The target is a bacterial dinitrogenase iron-molybdenum cofactor biosynthesis domain-containing protein.

Target sequence: MIIAFASKNHLGLNSDIGSDIVNSEYITVAEVEDGKLKKVKNVENIFYNDQKLNAKDFVDFISKTNAEIFVVMNISEEIKAELLKNNISVKLVTLGRIADILKSF

Starting minibinder: SLRRELLERLEELQVIEYQLIMEIAKRERIIRTGEGGNVGLSREIRAAGLPLLAFVTGMVSTIMTQISIVREIEAQQ

A model of the two together, with the target as the first chain:
């Protein structure tokens, strides 16, 4: 299972979850197999501070991570719907550390 | 680049740290439920598990500091 997290900053699992896509400096991608964390990849979010965030462009970007789930605090219904069309479910979470949120998977 | 190398190191260490945390938690649950040699497992956690976690956590903290320094230097250039 591959999970993409909106990451507030560059600190990977030690980062807080991003409030939304445009306020997330990174995307933290975690690969979990058989209940074990196998891999972490921190990818710069090319949509950070993008005032004209395009839903299809974001979904194309996230699809390259092979994530099945995108985790964030807030997301527009348009982007959520576009992610779902591409078999990427959205999990909305409250403020917290990505490492702690990862434990719920 | 140095930044990318440090980020890759952070990624590797965070996998190790996370797995160690989860393994210690699993073993603590076994002790609490009375399964499998509680005294020996408790000693192993205290003597090896927790010191190793502290060491890995220290390495993660060091790498995060190094990345922050590199980002500051890059922002000045």
């Amino acid at each position: 299972m591959i999970i993409a997290f909106a990451s507030k900053n560059h600190l990977g699992l030690n980062s807080d979850i991003g409030s939304d896509i445009v306020n997330s400096e990174y995307i933290t991608v975690a690969e979990v197999e058989d209940g074990k964390l196998k891999k972490v990849k921190n990818v710069e979010n090319i949509f950070y501070n993008d005032q004209k965030l395009n839903a299809k462009d974001f979904v194309d970007f996230i699809s390259k991570t092979n994530a099945e789930i995108f985790v964030v605090m807030n997301i527009s219904e348009e982007i959520k719907a576009e992610l779902l069309k591409n078999n990427i479910s959205v999990k909305l979470v409250t403020l917290g550390r990505i490492a702690d949120i990862l434990k719920s998977f | 680049s140095l930044r990318r190398e440090l980020l890759e190191r952070l990624e590797e260490l965070q996998v190790i740290e996370y797995q160690l945390i989860m393994e210690i938690a699993k073993r603590e649950r076994i002790i609490r439920t009375g399964e499998g040699g509680n005294v020996g497992l408790s000693r192993e956690i205290r003597a090896a598990g927790l010191p190793l976690l502290a060491f890995v956590t220290g390495m993660v903290s060091t790498i995060m500091t190094q990345i922050s320094i590199v980002r500051e230097i890059e922002a000045q250039q």

Every structure and every effect on binding described here is a computed prediction, not a measurement.

## Step 1: p.Tyr18Gln

The p.Tyr18Gln variant is predicted to bind less tightly than the starting design. Tyr18, on the binder's first helix, lies against target Leu13, Leu37, Leu102 and Lys103. Glutamine reaches only Leu37, and binder Met22 also loses touch with target Lys103. A smaller, polar side chain probably covers this leucine-rich patch poorly, so tyrosine stays.

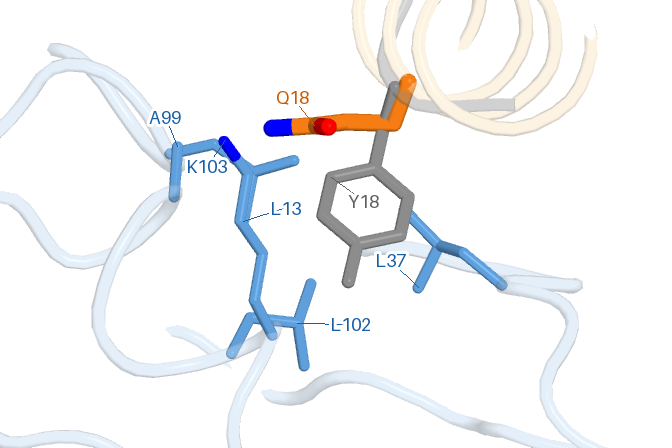
p.Tyr18Gln, with the old side chain in gray, the new one in orange, and target Leu13, Leu37, Ala99, Leu102 and Lys103 in blue. The close-ups each come from a single predicted structure, whose polar contacts are dashed; the description keeps to bonds found in a majority of the models.

## Step 2: p.Arg3Asn/p.Gln19Leu

Were the binder to take on p.Arg3Asn/p.Gln19Leu, the expected result would be little change in binding. Binder position 3 gives up a hydrogen bond to target Tyr26 and a salt bridge with Glu44. Binder Leu19 still touches target Lys36, but loses glutamine's contact and backbone hydrogen bond with Leu37. These interactions look dispensable, unless the replacements offset each other. Neither is kept.

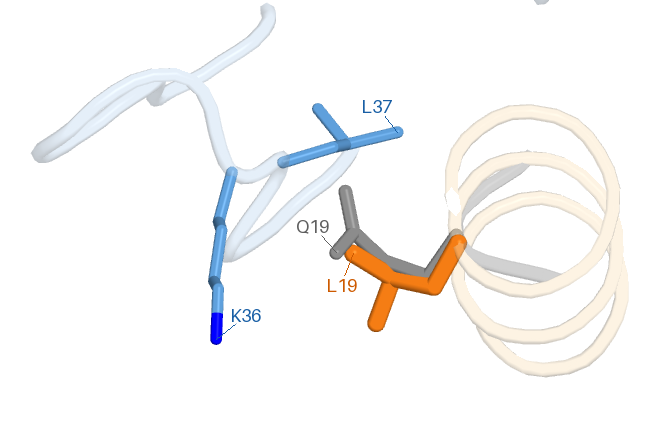
p.Gln19Leu beside target Lys36 and Leu37.

## Step 3: p.Val15Met/p.Ile67His

With p.Val15Met/p.Ile67His, the modelled association seems to deteriorate sharply. Binder Val15 normally rests on the target strand from Leu37 to Val40, while Ile67, on the second helix, meets target His10. The variant cannot be placed reliably, so its contacts are unknown. Methionine may be too long for the valine's spot, but either replacement could be responsible, and both are dropped.

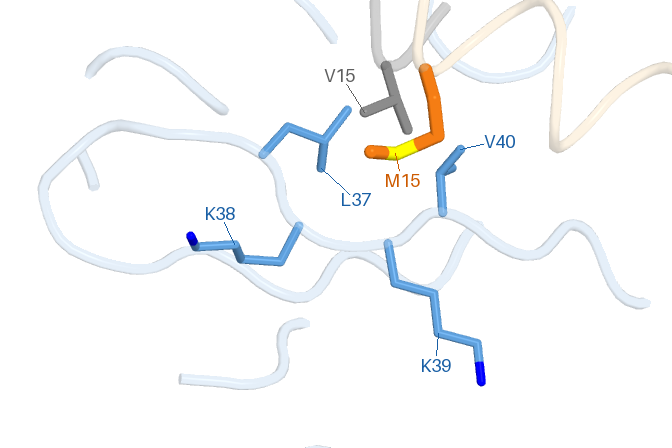
p.Val15Met with target Leu37, Lys38, Lys39 and Val40.

## Step 4: p.Glu11Asp

For predicted binding, p.Glu11Asp is very harmful. Like glutamate, binder Asp11 touches target Val40 and Lys41 and bonds to the Asn42 backbone, and it even adds a bond to that residue's side chain. Elsewhere, binder Leu7 gains contact with target Tyr26, but binder Gln14 loses its bond to target Asn14, and binder Val15 leaves target Lys38. Perhaps the shorter acid reaches its partners only by pulling the helix out of position. Glu11 stays.

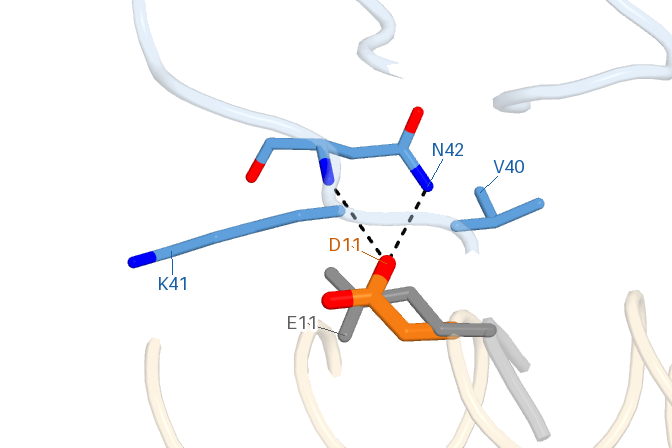
p.Glu11Asp next to target Val40, Lys41 and Asn42.

## Step 5: p.Leu7Met

As for p.Leu7Met, the prediction is tighter binding. Leu7, early in the binder's first helix, only grazes target His10 and Tyr26, whereas methionine settles against both and also reaches Asn42. Its longer, flexible chain plausibly fills space that leucine leaves open. This variant becomes the current lead.

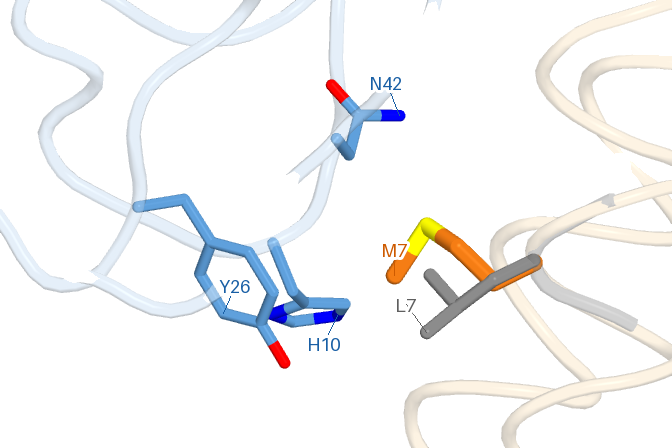
p.Leu7Met among target His10, Tyr26 and Asn42.

## Step 6: p.Glu11Asp/p.Val15Phe

The p.Glu11Asp/p.Val15Phe variant is expected to bind far less tightly than the current lead. The original binder residues together cover target Leu37 through Asn42, and no trustworthy arrangement emerges for the new pair. Since Asp11 alone is already very costly, the bulky phenylalanine cannot be judged separately. The current lead stands.

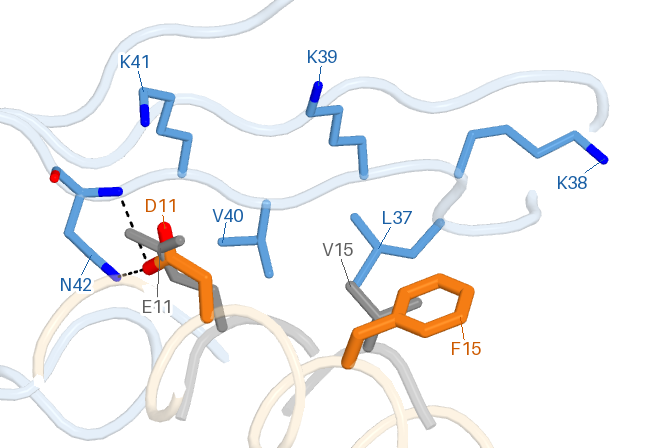
p.Glu11Asp/p.Val15Phe along target residues Leu37 to Asn42.

## Step 7: p.Val15Gln

Were the binder to adopt p.Val15Gln, the computed result would be a large loss of binding. Glutamine retains target Leu37, Lys39 and Val40 and adds a hydrogen bond to the Val40 backbone. However, it misses Lys38, and binder Met22 parts from target Lys103. The new bond apparently cannot make up for a compact, nonpolar fit against the strand, so valine remains.

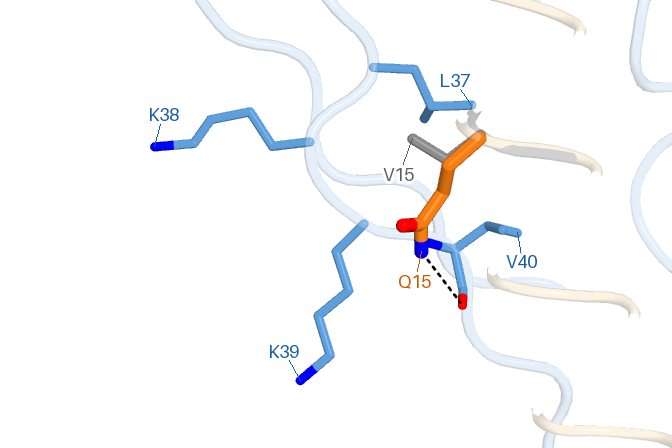
p.Val15Gln facing target Leu37, Lys38, Lys39 and Val40.

## Step 8: p.Met64Arg

With p.Met64Arg, the predicted association seems to weaken. Met64, on the binder's second helix, leans on target loop residues Leu11 and Asn14. Arginine keeps only Leu11, and binder Gln19 no longer nestles against target Lys36 and Leu37. A charged tip likely suits this loop less well than methionine's nonpolar chain, and the replacement is discarded.

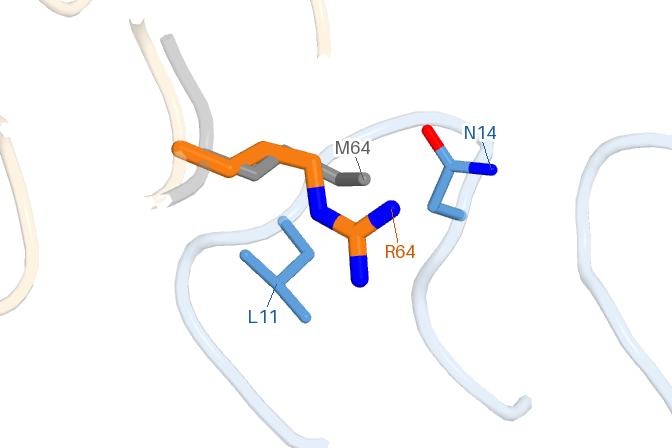
p.Met64Arg near target Leu11 and Asn14.

## Step 9: p.Tyr18Phe

For modelled binding, p.Tyr18Phe is beneficial. The binder's ring meets target Leu13, Leu37, Leu102 and Lys103 either way, so the contacts alone do not explain the gain. One possibility is that tyrosine's hydroxyl is costly to bury among leucines without a hydrogen-bond partner, which would also fit the poor showing of glutamine. Phe18 joins Met7 in the current lead.

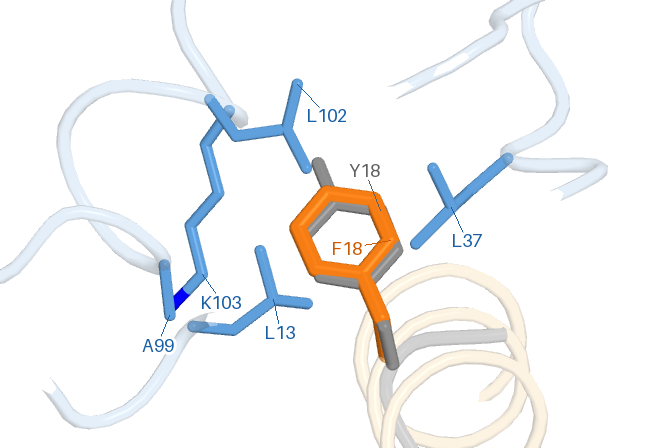
p.Tyr18Phe with target Leu13, Leu37, Ala99, Leu102 and Lys103.

## Step 10: p.Met7Trp/p.Gln14Val

On p.Met7Trp/p.Gln14Val, the prediction is much looser binding. In the current lead, Met7 touches target His10, Tyr26 and Asn42, while Gln14 hydrogen-bonds to the target's Leu11 and Leu13 backbone and to its Asn14. Valine's side chain cannot form those bonds, and tryptophan may crowd its site. With no dependable model of this complex, both explanations remain guesses. Neither replacement is carried forward.

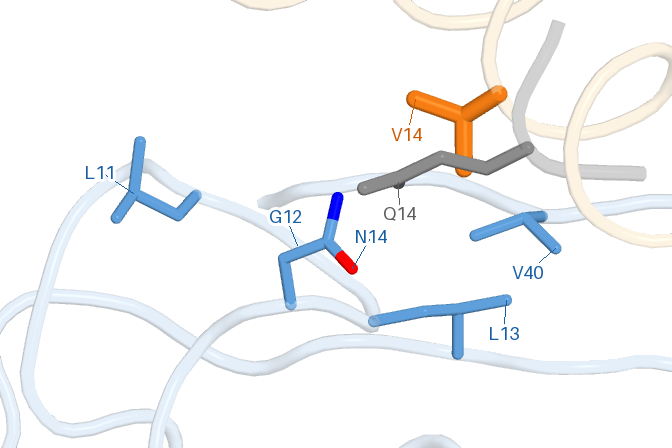
p.Gln14Val beside target Leu11, Gly12, Leu13, Asn14 and Val40.

## Step 11: p.Leu10Ile

The p.Leu10Ile variant is predicted to bind far less tightly than the current lead. Binder Leu10 sits against target Leu11, while isoleucine finds no consistent partner. The two are isomers, which points to shape: branching nearer the backbone may keep isoleucine from reaching the target loop. Leu10 is retained.

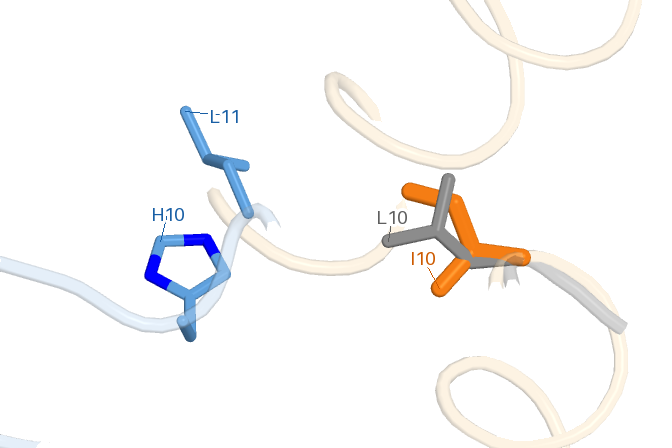
p.Leu10Ile opposite target His10 and Leu11.

## Step 12: p.Glu11Gly/p.Val60Ile

Were the binder to carry p.Glu11Gly/p.Val60Ile, the expected result would be a loss of binding. Glycine merely brushes target Val40, giving up Lys41 and the Asn42 backbone bond, and binder Gln19 loses its snug contact with target Leu37. Binder position 60 hardly reaches target Asn14 with either residue. Glycine, which also tends to destabilize helices, is the likelier cause, though it is not tested alone. The pair is dropped.

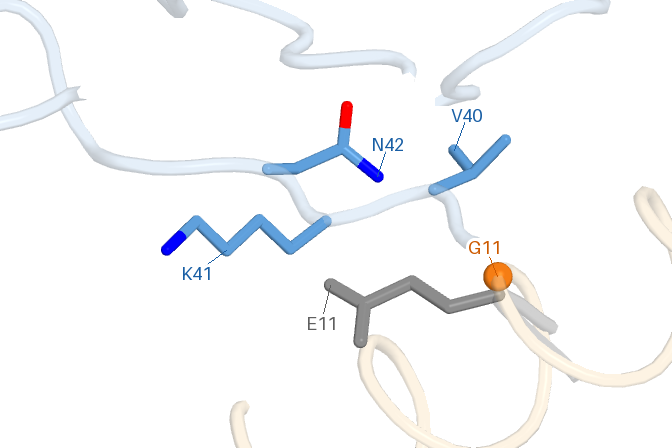
p.Glu11Gly with target Val40, Lys41 and Asn42.

## Step 13: p.Arg4Gln

With p.Arg4Gln, the computed association seems to hold. Arg4, near the start of the binder's first helix, puts a positive charge close to target Lys41. Glutamine removes that pairing but forms no lasting contact. Any repulsion is probably weak, perhaps because water screens it, and the current lead keeps arginine.

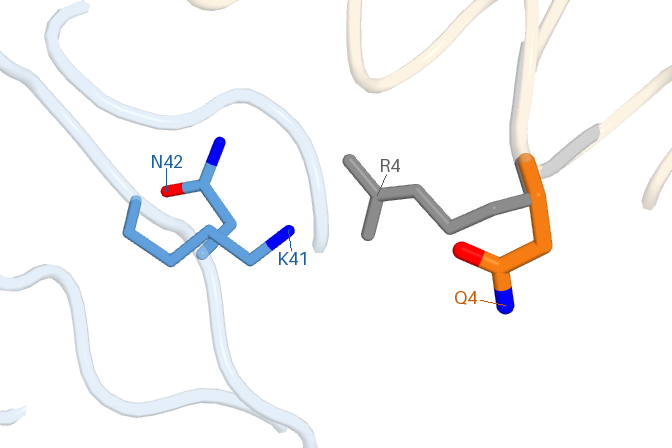
p.Arg4Gln near target Lys41 and Asn42.

## Step 14: p.Arg4Ile

For predicted binding, p.Arg4Ile is essentially inconsequential. Isoleucine also removes the charge near target Lys41 without engaging the target, and binder Arg3 loses its hydrogen bond to target Tyr26. A hydrophobic side chain seems to have nothing to grip here, so it is not adopted.

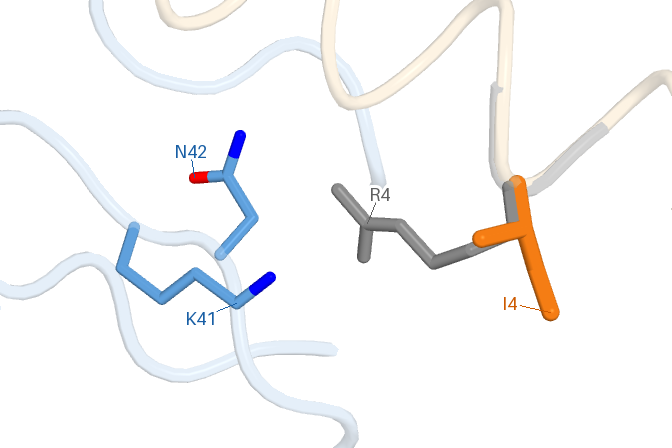
p.Arg4Ile alongside target Lys41 and Asn42.

## Step 15: p.Gln19Asn/p.Phe55Thr

Regarding p.Gln19Asn/p.Phe55Thr, the prediction is tighter binding. Binder Asn19 preserves the contact and backbone hydrogen bond with target Leu37 but lets go of Lys36. Position 55, on the binder's second helix, has no persistent target contact before or after. Meanwhile, binder Arg3 loses target Tyr26 and Glu44, and binder Gln14 stops touching target Gly12. These losses do not explain the improvement, and neither replacement can be credited alone. Both enter the current lead.

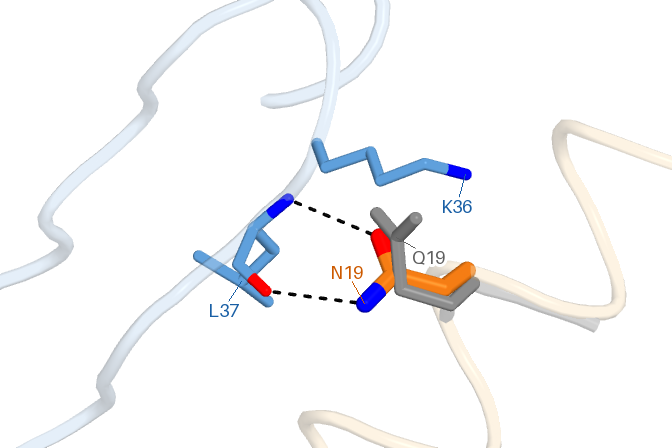
p.Gln19Asn next to target Lys36 and Leu37.

## Step 16: p.Met7Tyr/p.Asn19Leu

The p.Met7Tyr/p.Asn19Leu variant is expected to bind much less tightly than the current lead. Binder Met7 by now rests only on target His10, as does tyrosine. Binder Leu19 touches target Lys36 and Leu37 but cannot supply the backbone hydrogen bond. Leucine is tolerated in step 2, which casts suspicion on the rigid ring at position 7, but the background differs and the contacts do not settle it. Both are rejected.

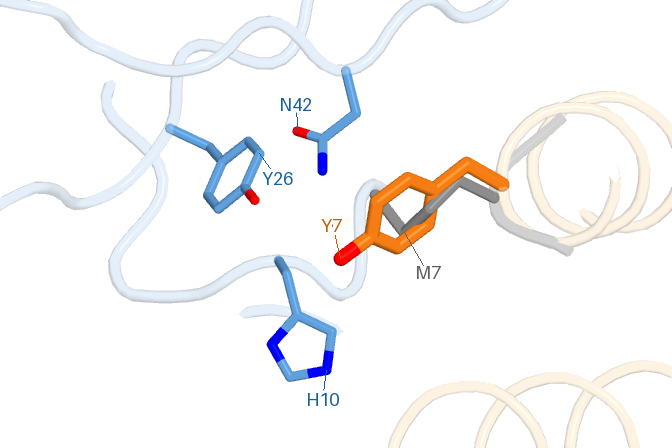
p.Met7Tyr among target His10, Tyr26 and Asn42.

## Step 17: p.Gln14Tyr/p.Arg71Leu

Were the binder to take on p.Gln14Tyr/p.Arg71Leu, the modelled result would be a severe loss of binding. Binder Tyr14 still bonds to target Asn14 and the Leu11 backbone, but not to the Leu13 backbone. On the second helix, Leu71 stays against target His10 yet forfeits arginine's hydrogen bond to it and the salt bridge with target Glu25.

Binder Leu10, Val15 and Phe18 also lose target Leu11, Val40 and Leu13, respectively, suggesting a disturbed central fit. Regained contacts from binder Arg3 to target Glu44 and from binder Asn19 to target Lys36 apparently do not compensate. The current lead is unchanged.

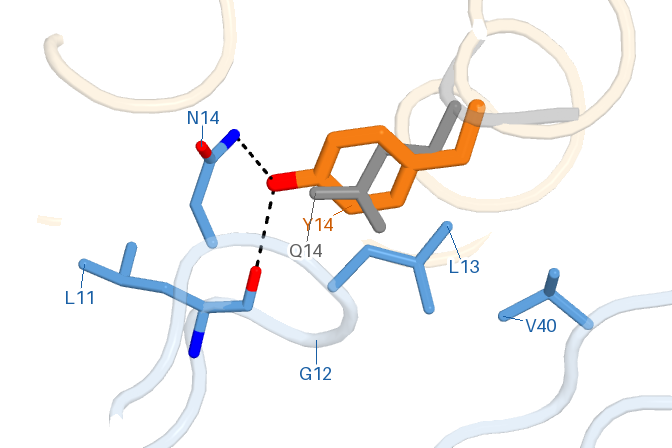
p.Gln14Tyr with target Leu11, Gly12, Leu13, Asn14 and Val40.

## Step 18: p.Arg4Asp

With p.Arg4Asp, the predicted association seems about the same. An acid could in principle pair with target Lys41, but binder Asp4 makes no stable contact, although binder Arg3 recovers its salt bridge with target Glu44. Positive, polar, hydrophobic and negative residues thus all fare alike at position 4, and arginine stays.

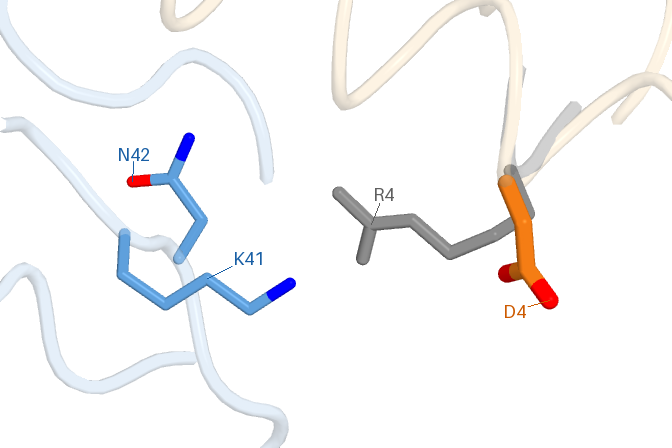
p.Arg4Asp near target Lys41 and Asn42.

## What this target wants

The best design overall carries p.Leu7Met/p.Tyr18Phe/p.Gln19Asn/p.Phe55Thr. It is predicted to bind far better than the start, with a confidently modelled interface.

Final sequence: SLRRELMERLEELQVIEFNLIMEIAKRERIIRTGEGGNVGLSREIRAAGLPLLATVTGMVSTIMTQISIVREIEAQQ

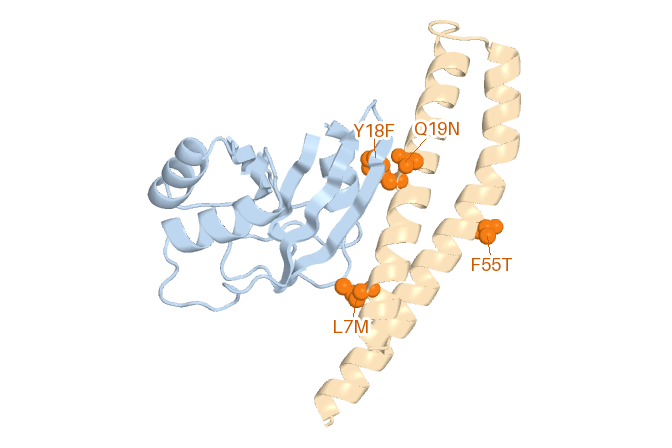
The whole final complex, with the target in pale blue, the binder in pale orange and the side chains that differ from the start as orange spheres.

The predictions favor a first binder helix with closely fitted nonpolar side chains: flexible Met7 at target His10, Leu10 at target Leu11, compact Val15 on the target's Leu37 to Val40 strand, and Phe18 in its leucine-rich patch. Between them, they favor polar residues with the reach to bond to the target backbone, namely binder Glu11 to Asn42 and binder Gln14 to Leu11 and Leu13. Binder Asn19 does the same for target Leu37, though its advantage is seen only together with Thr55.

On the second helix, the predictions prefer methionine to arginine at position 64. Binder Ile67 and Arg71 meet target His10, with Arg71 also pairing with Glu25, but neither is tested alone. Binder position 4 is tolerant, and the contacts of Arg3 appear optional.

The replacements to avoid are glutamine at binder position 15 or 18, a shorter side chain at 11 and isoleucine at 10. Large rings at 7, bulkier residues at 15 and departures from Gln14 are also suspect, on evidence from paired replacements only. At the center of this interface, the predictions favor exact length and shape, and even a conservative swap can cost a great deal.